The target was the NusG-like N-terminal domain-containing protein of Dehalococcoides mccartyi.

Target sequence: MTVKQKNWYVVHTYSGHEERVRKGLEERIKSMDAEDDIERVVLPTEEEVEVKNGQRRTIRKKILPGYVLVQMNMNDKSWTIVRNTPGVTGL

Starting nanobody (numbered sequentially, like the target): QVQLQESGGGLVQAGGSLRLSCAVSGSISSIDLVGWYRQAPGKQREFVASITSSGITRYRDSVKGRFTISRDNAKNTVYLQMNSLKPEDTAVYYCNAARFSLRDGLTAREYWGQGTQVTVSS

Backbone model:
């Protein structure tokens, strides 16, 4: 059975502020009792390939500057919470 | 290609503990986010907890302090330790995994397990 999820959105931030935005958004979700509207907040990364002792392996992904991913129902409440989070430049 | 297998559910008295496991086929390091959702009869599925590939955790407020999500990369497994269980925690618990790509706009691939029943008797 396929379970339908809330949509994912790209939140734009000042470069270098991604972790501050994530933490700030998490605090606002809690204080505004919005966890049923805004479910997950994730910093996007990329995979890097490393060669170690002649073996290829996938290593820790890097944070992509200026982006935070948010899974939420888009409505006036969730949009306002995200947009007013310090460090957010756009949605 | 990613398959998730939950285990560890069951019947427990209020105040008791259970540990749920989610075994991930393939390498868990290729998955950006693993988490747990739950659905009680007649209610919408709700988020419970998640852990990122870097180890950052998030919890639903009603379970914070009682539930702990963790991961073991060597075993490709994510755990949900549930303590101080309440009848309100009764639900089917689903493991969820997500992989993101931003190459051509945002793409999220999500994978779900079949669920494991947790029943907390009063």
């Amino acid at each position: 059975m396929t379970v339908k999820q809330k949509n994912w959105y790209v939140v734009h931030t000042y470069s270098g502020h991604e972790e501050r935005v994530r933490k700030g958004l998490e605090e606002r979700i809690k204080s505004m009792d919005a966890e049923d509207d805004i479910e997950r907040v994730v910093l996007p990364t990329e995979e890097e390939v490393e060669v170690k002792n002649g073996q290829r392996r996938t290593i820790r992904k890097k944070i992509l500057p200026g982006y935070v991913l948010v899974q939420m129902n888009m409505n006036d409440k969730s949009w306002t919470i995200v947009r007013n989070t310090p460090g957010v430049t756009g949605l | 290609q990613v398959q998730l297998q939950e285990s560890g559910g069951g019947l427990v008295q209020a105040g008791g503990s259970l540990r749920l496991s989610c075994a991930v086929s393939g390498s868990i390091s290729s998955i950006d986010l693993v988490g747990w959702y739950r659905q009680a009869p007649g209610k919408q599925r709700e988020f419970v907890a998640s852990i990122t590939s870097s180890g950052i955790t998030r919890y639903r407020d009603s379970v914070k302090g009682r539930f702990t999500i963790s991961r073991d990369n060597a075993k490709n497994t994510v755990y949900l330790q549930m303590n101080s269980l309440k009848p309100e925690d009764t639900a089917v618990y689903y493991c969820n995994a997500a992989r993101f790509s931003l190459r051509d706009g945002l793409t999220a691939r999500e994978y779900w397990g079949q669920g494991t029943q947790v029943t907390v008797s009063s």

All structures and binding effects described here were computed, not measured.

## Step 1: CDR1 and CDR3

The first variant was S29G/L33I/F100Y/A108G. Binder L33, F100 and A108 all rested against target W8, while S29 grazed target K61. Were the binder to take on these changes, the predicted result would be a large loss of binding. No reliable pose emerged, perhaps because three neighbors of W8 changed at once.

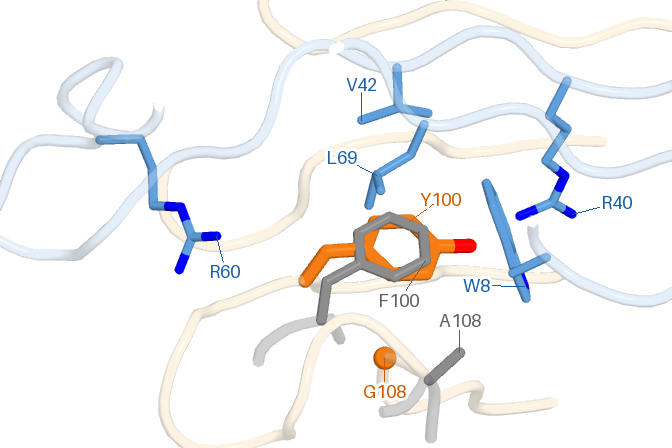
F100Y/A108G near target W8, V42 and L69, with old side chains gray, new ones orange and target residues blue. Only one of the repeated predictions is pictured each time, with dashes for its possible hydrogen bonds; the text goes by what most predictions agree on, which may be fewer bonds.

## Step 2: Positions 58 and 96

R58L/N96F replaced a CDR2 salt bridge to target E26 and a CDR3 hydrogen bond to target R40. With these changes, the complex was expected to form far less readily. The binder could not be placed confidently, plausibly because hydrophobic side chains could make neither polar interaction.

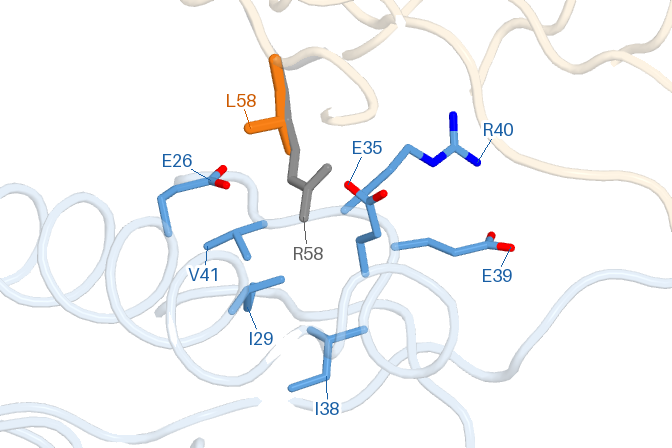
R58L, overlaid on the earlier pose, near target E26 and E39.

## Step 3: Mostly CDR3

Next came I56L/L102F/R103G/E110D. Binder L102 lay against target P44 and L64, and E110 bonded to target Q5, W8, Q71 and R40; the other two contributed little contact. For this binder, the set hindered predicted binding. The pose was uncertain, and the shorter aspartate may have fallen short of glutamate's partners.

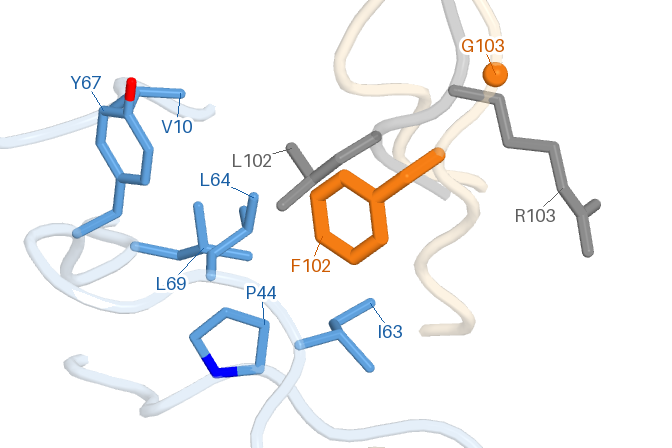
L102F/R103G near target P44, I63 and L64.

## Step 4: Across all three loops

S29G/D32S/Y59M/E110P altered binder D32, salt-bridged to target K61, along with E110 and two marginal contacts. When these changes were made, modelled binding went down. No dependable pose was found; losing both carboxylates was one possible cause.

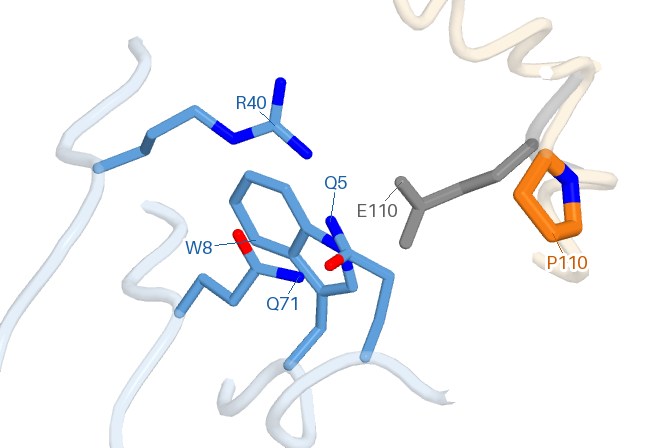
E110P, overlaid on the earlier pose, near target Q5, W8, R40 and Q71.

## Step 5: Aromatic side chains

In L33F/S54Y/Y59F/L102F, the main contacts at stake were binder L33 with target W8, R40 and V42, and L102 with target P44 and L64. Introducing the set sharply lowered predicted binding. The complex was poorly defined, so crowding by the added rings could only be a guess.

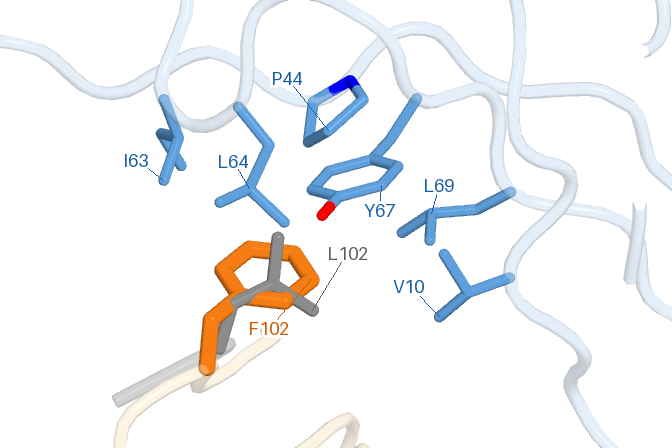
L102F near target P44, L64 and L69.

## Step 6: Positions 58 and 98

R58K/A98V changed the arginine paired with target E26 and a CDR3 alanine that had no steady contact. This variant was predicted to bind more favorably than the baseline and replaced it. Binder K58 kept the salt bridge and a hydrogen bond to the backbone of target E39, V98 reached target W8, and L102 picked up target I63. Keeping the charge while adding hydrophobic contact probably helped.

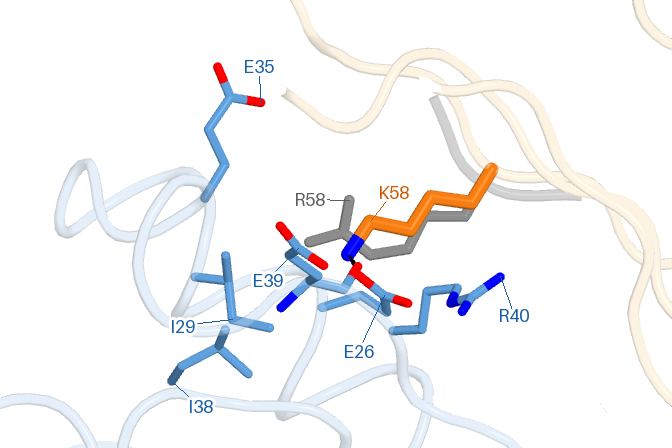
R58K near target E26 and E39.

## Step 7: Hydrophobic side chains

S50V/I56W/N96W/E110L altered two faint CDR2 contacts and two polar partners of target R40, binder N96 and E110. The predicted result was a severe loss of binding. No convincing pose remained, possibly because R40's charge now faced greasy side chains.

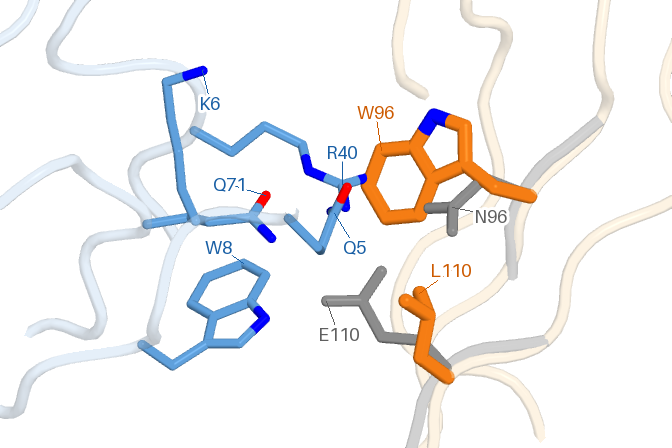
E110L/N96W, overlaid on the earlier pose, near target Q5, W8 and R40.

## Step 8: Positions 29 and 52

S29M/T52I changed a CDR1 serine that brushed target E47 and R60 and a CDR2 threonine that brushed target V42. The complex was expected to form much less readily. Its arrangement was unresolved, and such light contacts did not explain the drop.

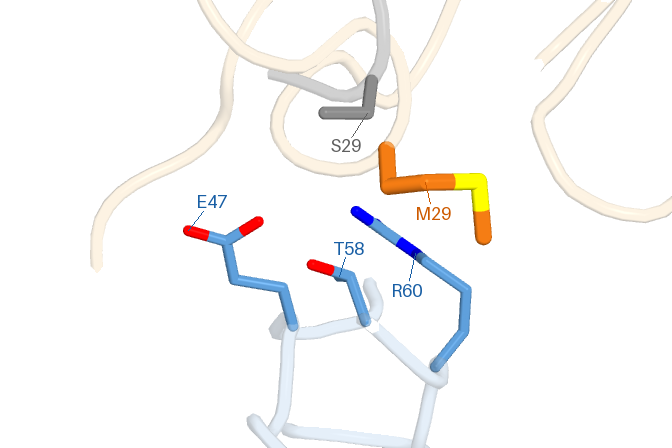
S29M near target E47 and R60.

## Step 9: Trimming and reshaping

L33G/S53N/I56P/F100A cut back binder L33 and F100, which both touched target W8 and V42. S53 had hydrogen-bonded to target R60, and I56 had skimmed target R22. Together the changes hindered computed binding. The binder shifted, G33 made no steady contact, and A100 met target P44 instead. Leaving W8 less covered was a likely cost.

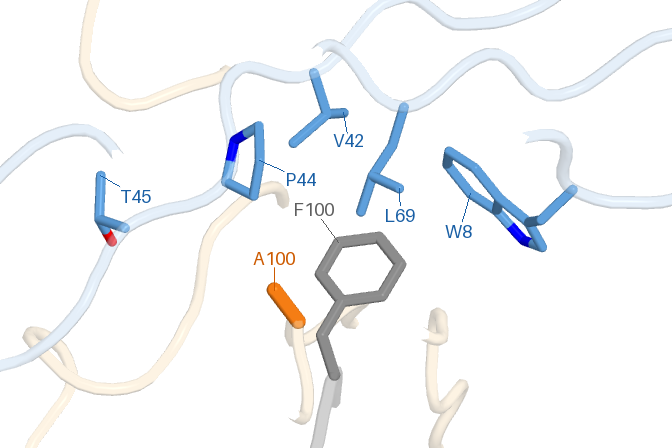
F100A near target W8, V42, P44 and L69.

## Step 10: Four CDR2 positions

S50A/T52M/S53Y/I56T affected binder S53's hydrogen bond to target R60 and light contacts with target R40, V42 and R22. Predicted binding went down. Binder M52 settled against V42 and Y53 against target R60, but the hydrogen bond disappeared, as did binder L102's contact with target I63. The added packing apparently did not compensate.

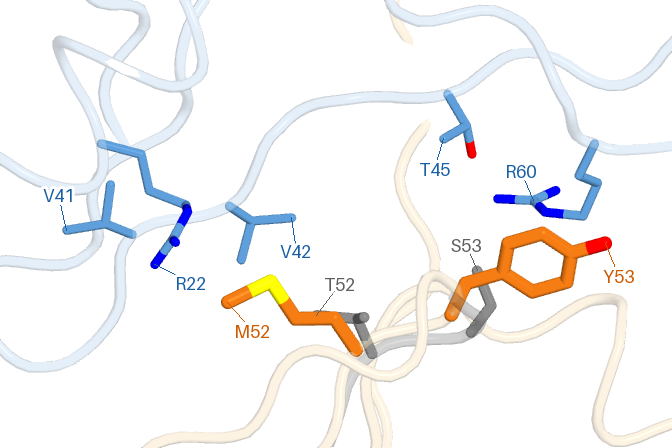
S53Y/T52M near target V42 and R60.

## Step 11: Position 33 and CDR3

L33A/L102F/D104G/T107I changed binder L33, against target W8, R40 and V42, and L102, against target I63 and L64, plus two residues without steady contacts. Introducing them raised predicted binding, giving a new baseline. A33 only grazed R40, while F102 spread across target P44, L64 and L69. The ring may have covered this hydrophobic patch better, though L102F had fared poorly with other changes in steps 3 and 5.

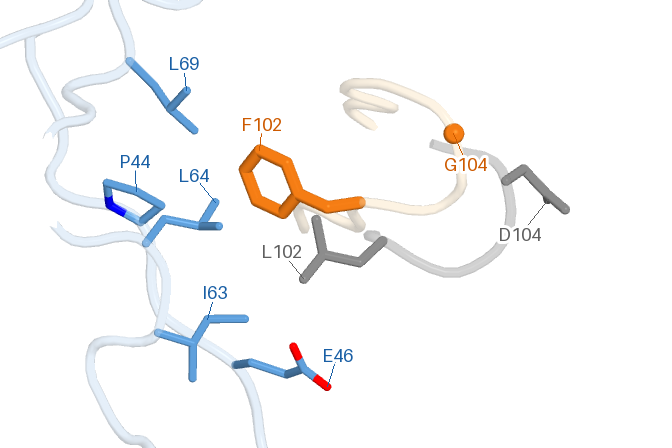
L102F/D104G near target P44, L64 and L69.

## Step 12: Two reversions and two other changes

K58R/F102L/R103G/L106F revisited binder K58, paired with target E26, and F102 on its patch. R103 had no steady partner, and L106 touched target W8, V10 and L69. The variant was predicted to bind less favorably than the baseline. F106 kept those contacts, but R58 lost the salt bridge and L102 retained only target L64. Either loss could have mattered.

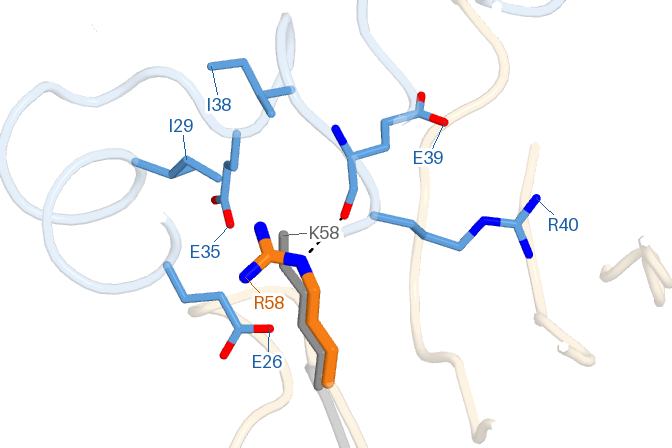
K58R near target E26 and E39.

## Step 13: Positions 58 and 110

K58Y/E110T replaced the binder's salt-bridge partners for target E26 and R40. The modelled result was a large loss of binding. No trustworthy pose appeared, consistent with charge pairing helping to orient the binder.

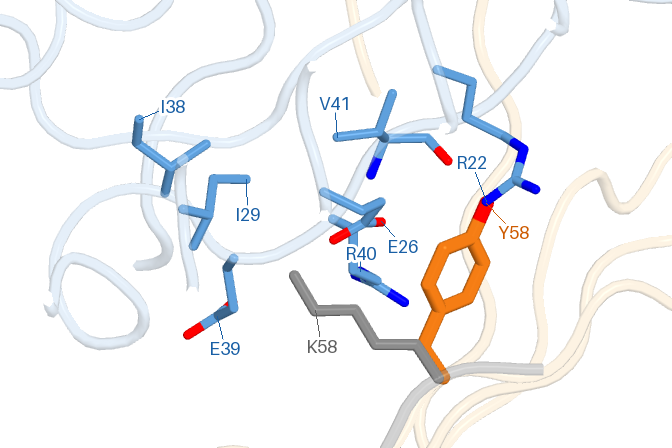
K58Y, overlaid on the earlier pose, near target R22, E26 and E39.

## Step 14: Added acids

A33E/T52E/V98A/G104P altered binder A33 near target R40, T52 against target V42, V98 against target W8, and the noncontacting G104. The complex was expected to form far less readily. Although E33 gained a salt bridge to R40, E52 and A98 lost their contacts, and binder K58 approached the like-charged target R22. These costs probably outweighed the new ion pair.

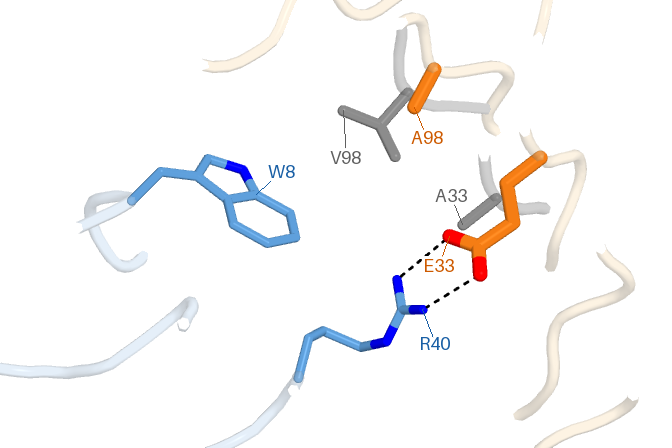
A33E/V98A near target W8 and R40.

## Step 15: CDR2 and position 101

S53P/S54T/I56V/S101N changed binder S53, which skimmed target T45 and R60, I56, which leaned on target R22, and two serines without steady contacts. The set helped predicted binding and became the baseline. P53 rested against target R60, T54 lightly touched it, and V56 stayed on R22, though binder D32 lost a salt bridge to target R60. Proline may have stiffened the loop while meeting the arginine's hydrocarbon stem.

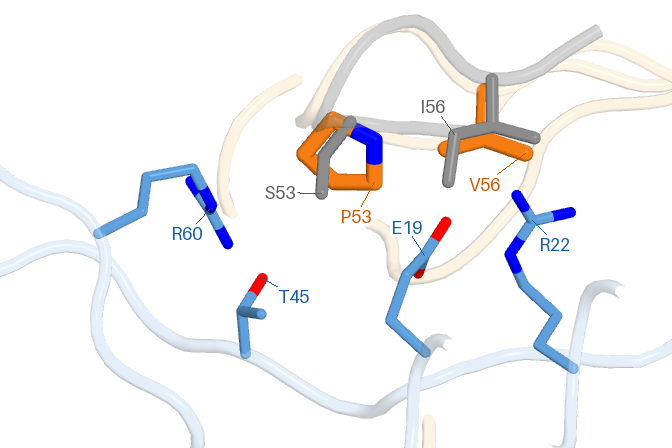
S53P/I56V near target R22, T45 and R60.

## Step 16: Position 54 and CDR3

T54Q/V98L/F100Q/E110G altered a light CDR2 contact and binder V98, F100 and E110, all touching target W8. Computed binding went down steeply. The binder had no well-defined position, plausibly from losing both an aromatic contact and a polar anchor.

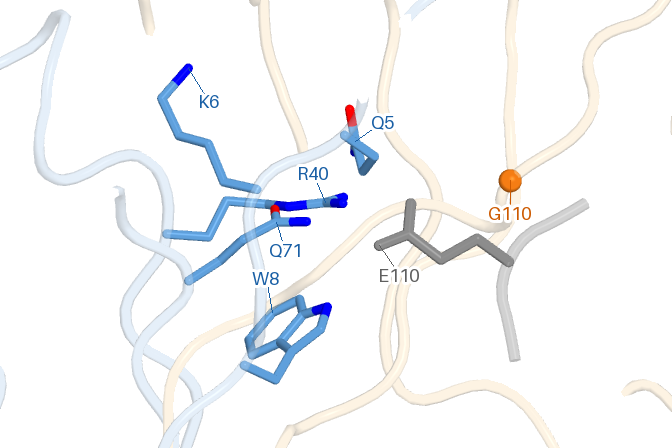
E110G, overlaid on the earlier pose, near target Q5, W8, R40 and Q71.

## What the predictions favored

The best design carried the changes from steps 6, 11 and 15. It had a confidently modelled interface and was predicted to bind far better than the start.

Final sequence: QVQLQESGGGLVQAGGSLRLSCAVSGSISSIDAVGWYRQAPGKQREFVASITPTGVTKYRDSVKGRFTISRDNAKNTVYLQMNSLKPEDTAVYYCNAVRFNFRGGLIAREYWGQGTQVTVSS

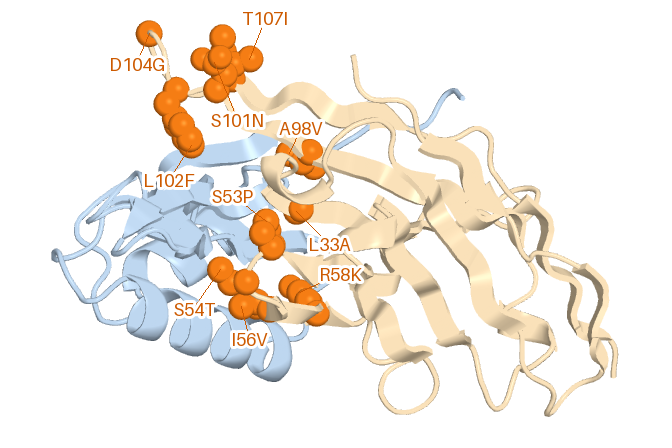
The final complex, with the target pale blue, the binder pale orange and changed side chains as orange spheres.

Because changes always came in groups, no single one was proven responsible. The predictions favored hydrophobic CDR3 side chains: binder V98, F100, L106 and A108 around target W8, and F102 across target P44, I63, L64 and L69. The best design also held compact residues at binder positions 33, 53 and 56.

The predictions further favored polar partners for target R40, supplied by binder Y37, N96 and E110, and a positive side chain at binder position 58 facing target E26. In the framework, binder R45 held target V3, K4 and Q5, F47 covered target E39 and R40, and binder R60 paired with target E35 and D36.

They argued against replacing binder E110, even with aspartate, neutralizing position 58, putting large aromatics at 96, and stripping hydrophobic cover from target W8.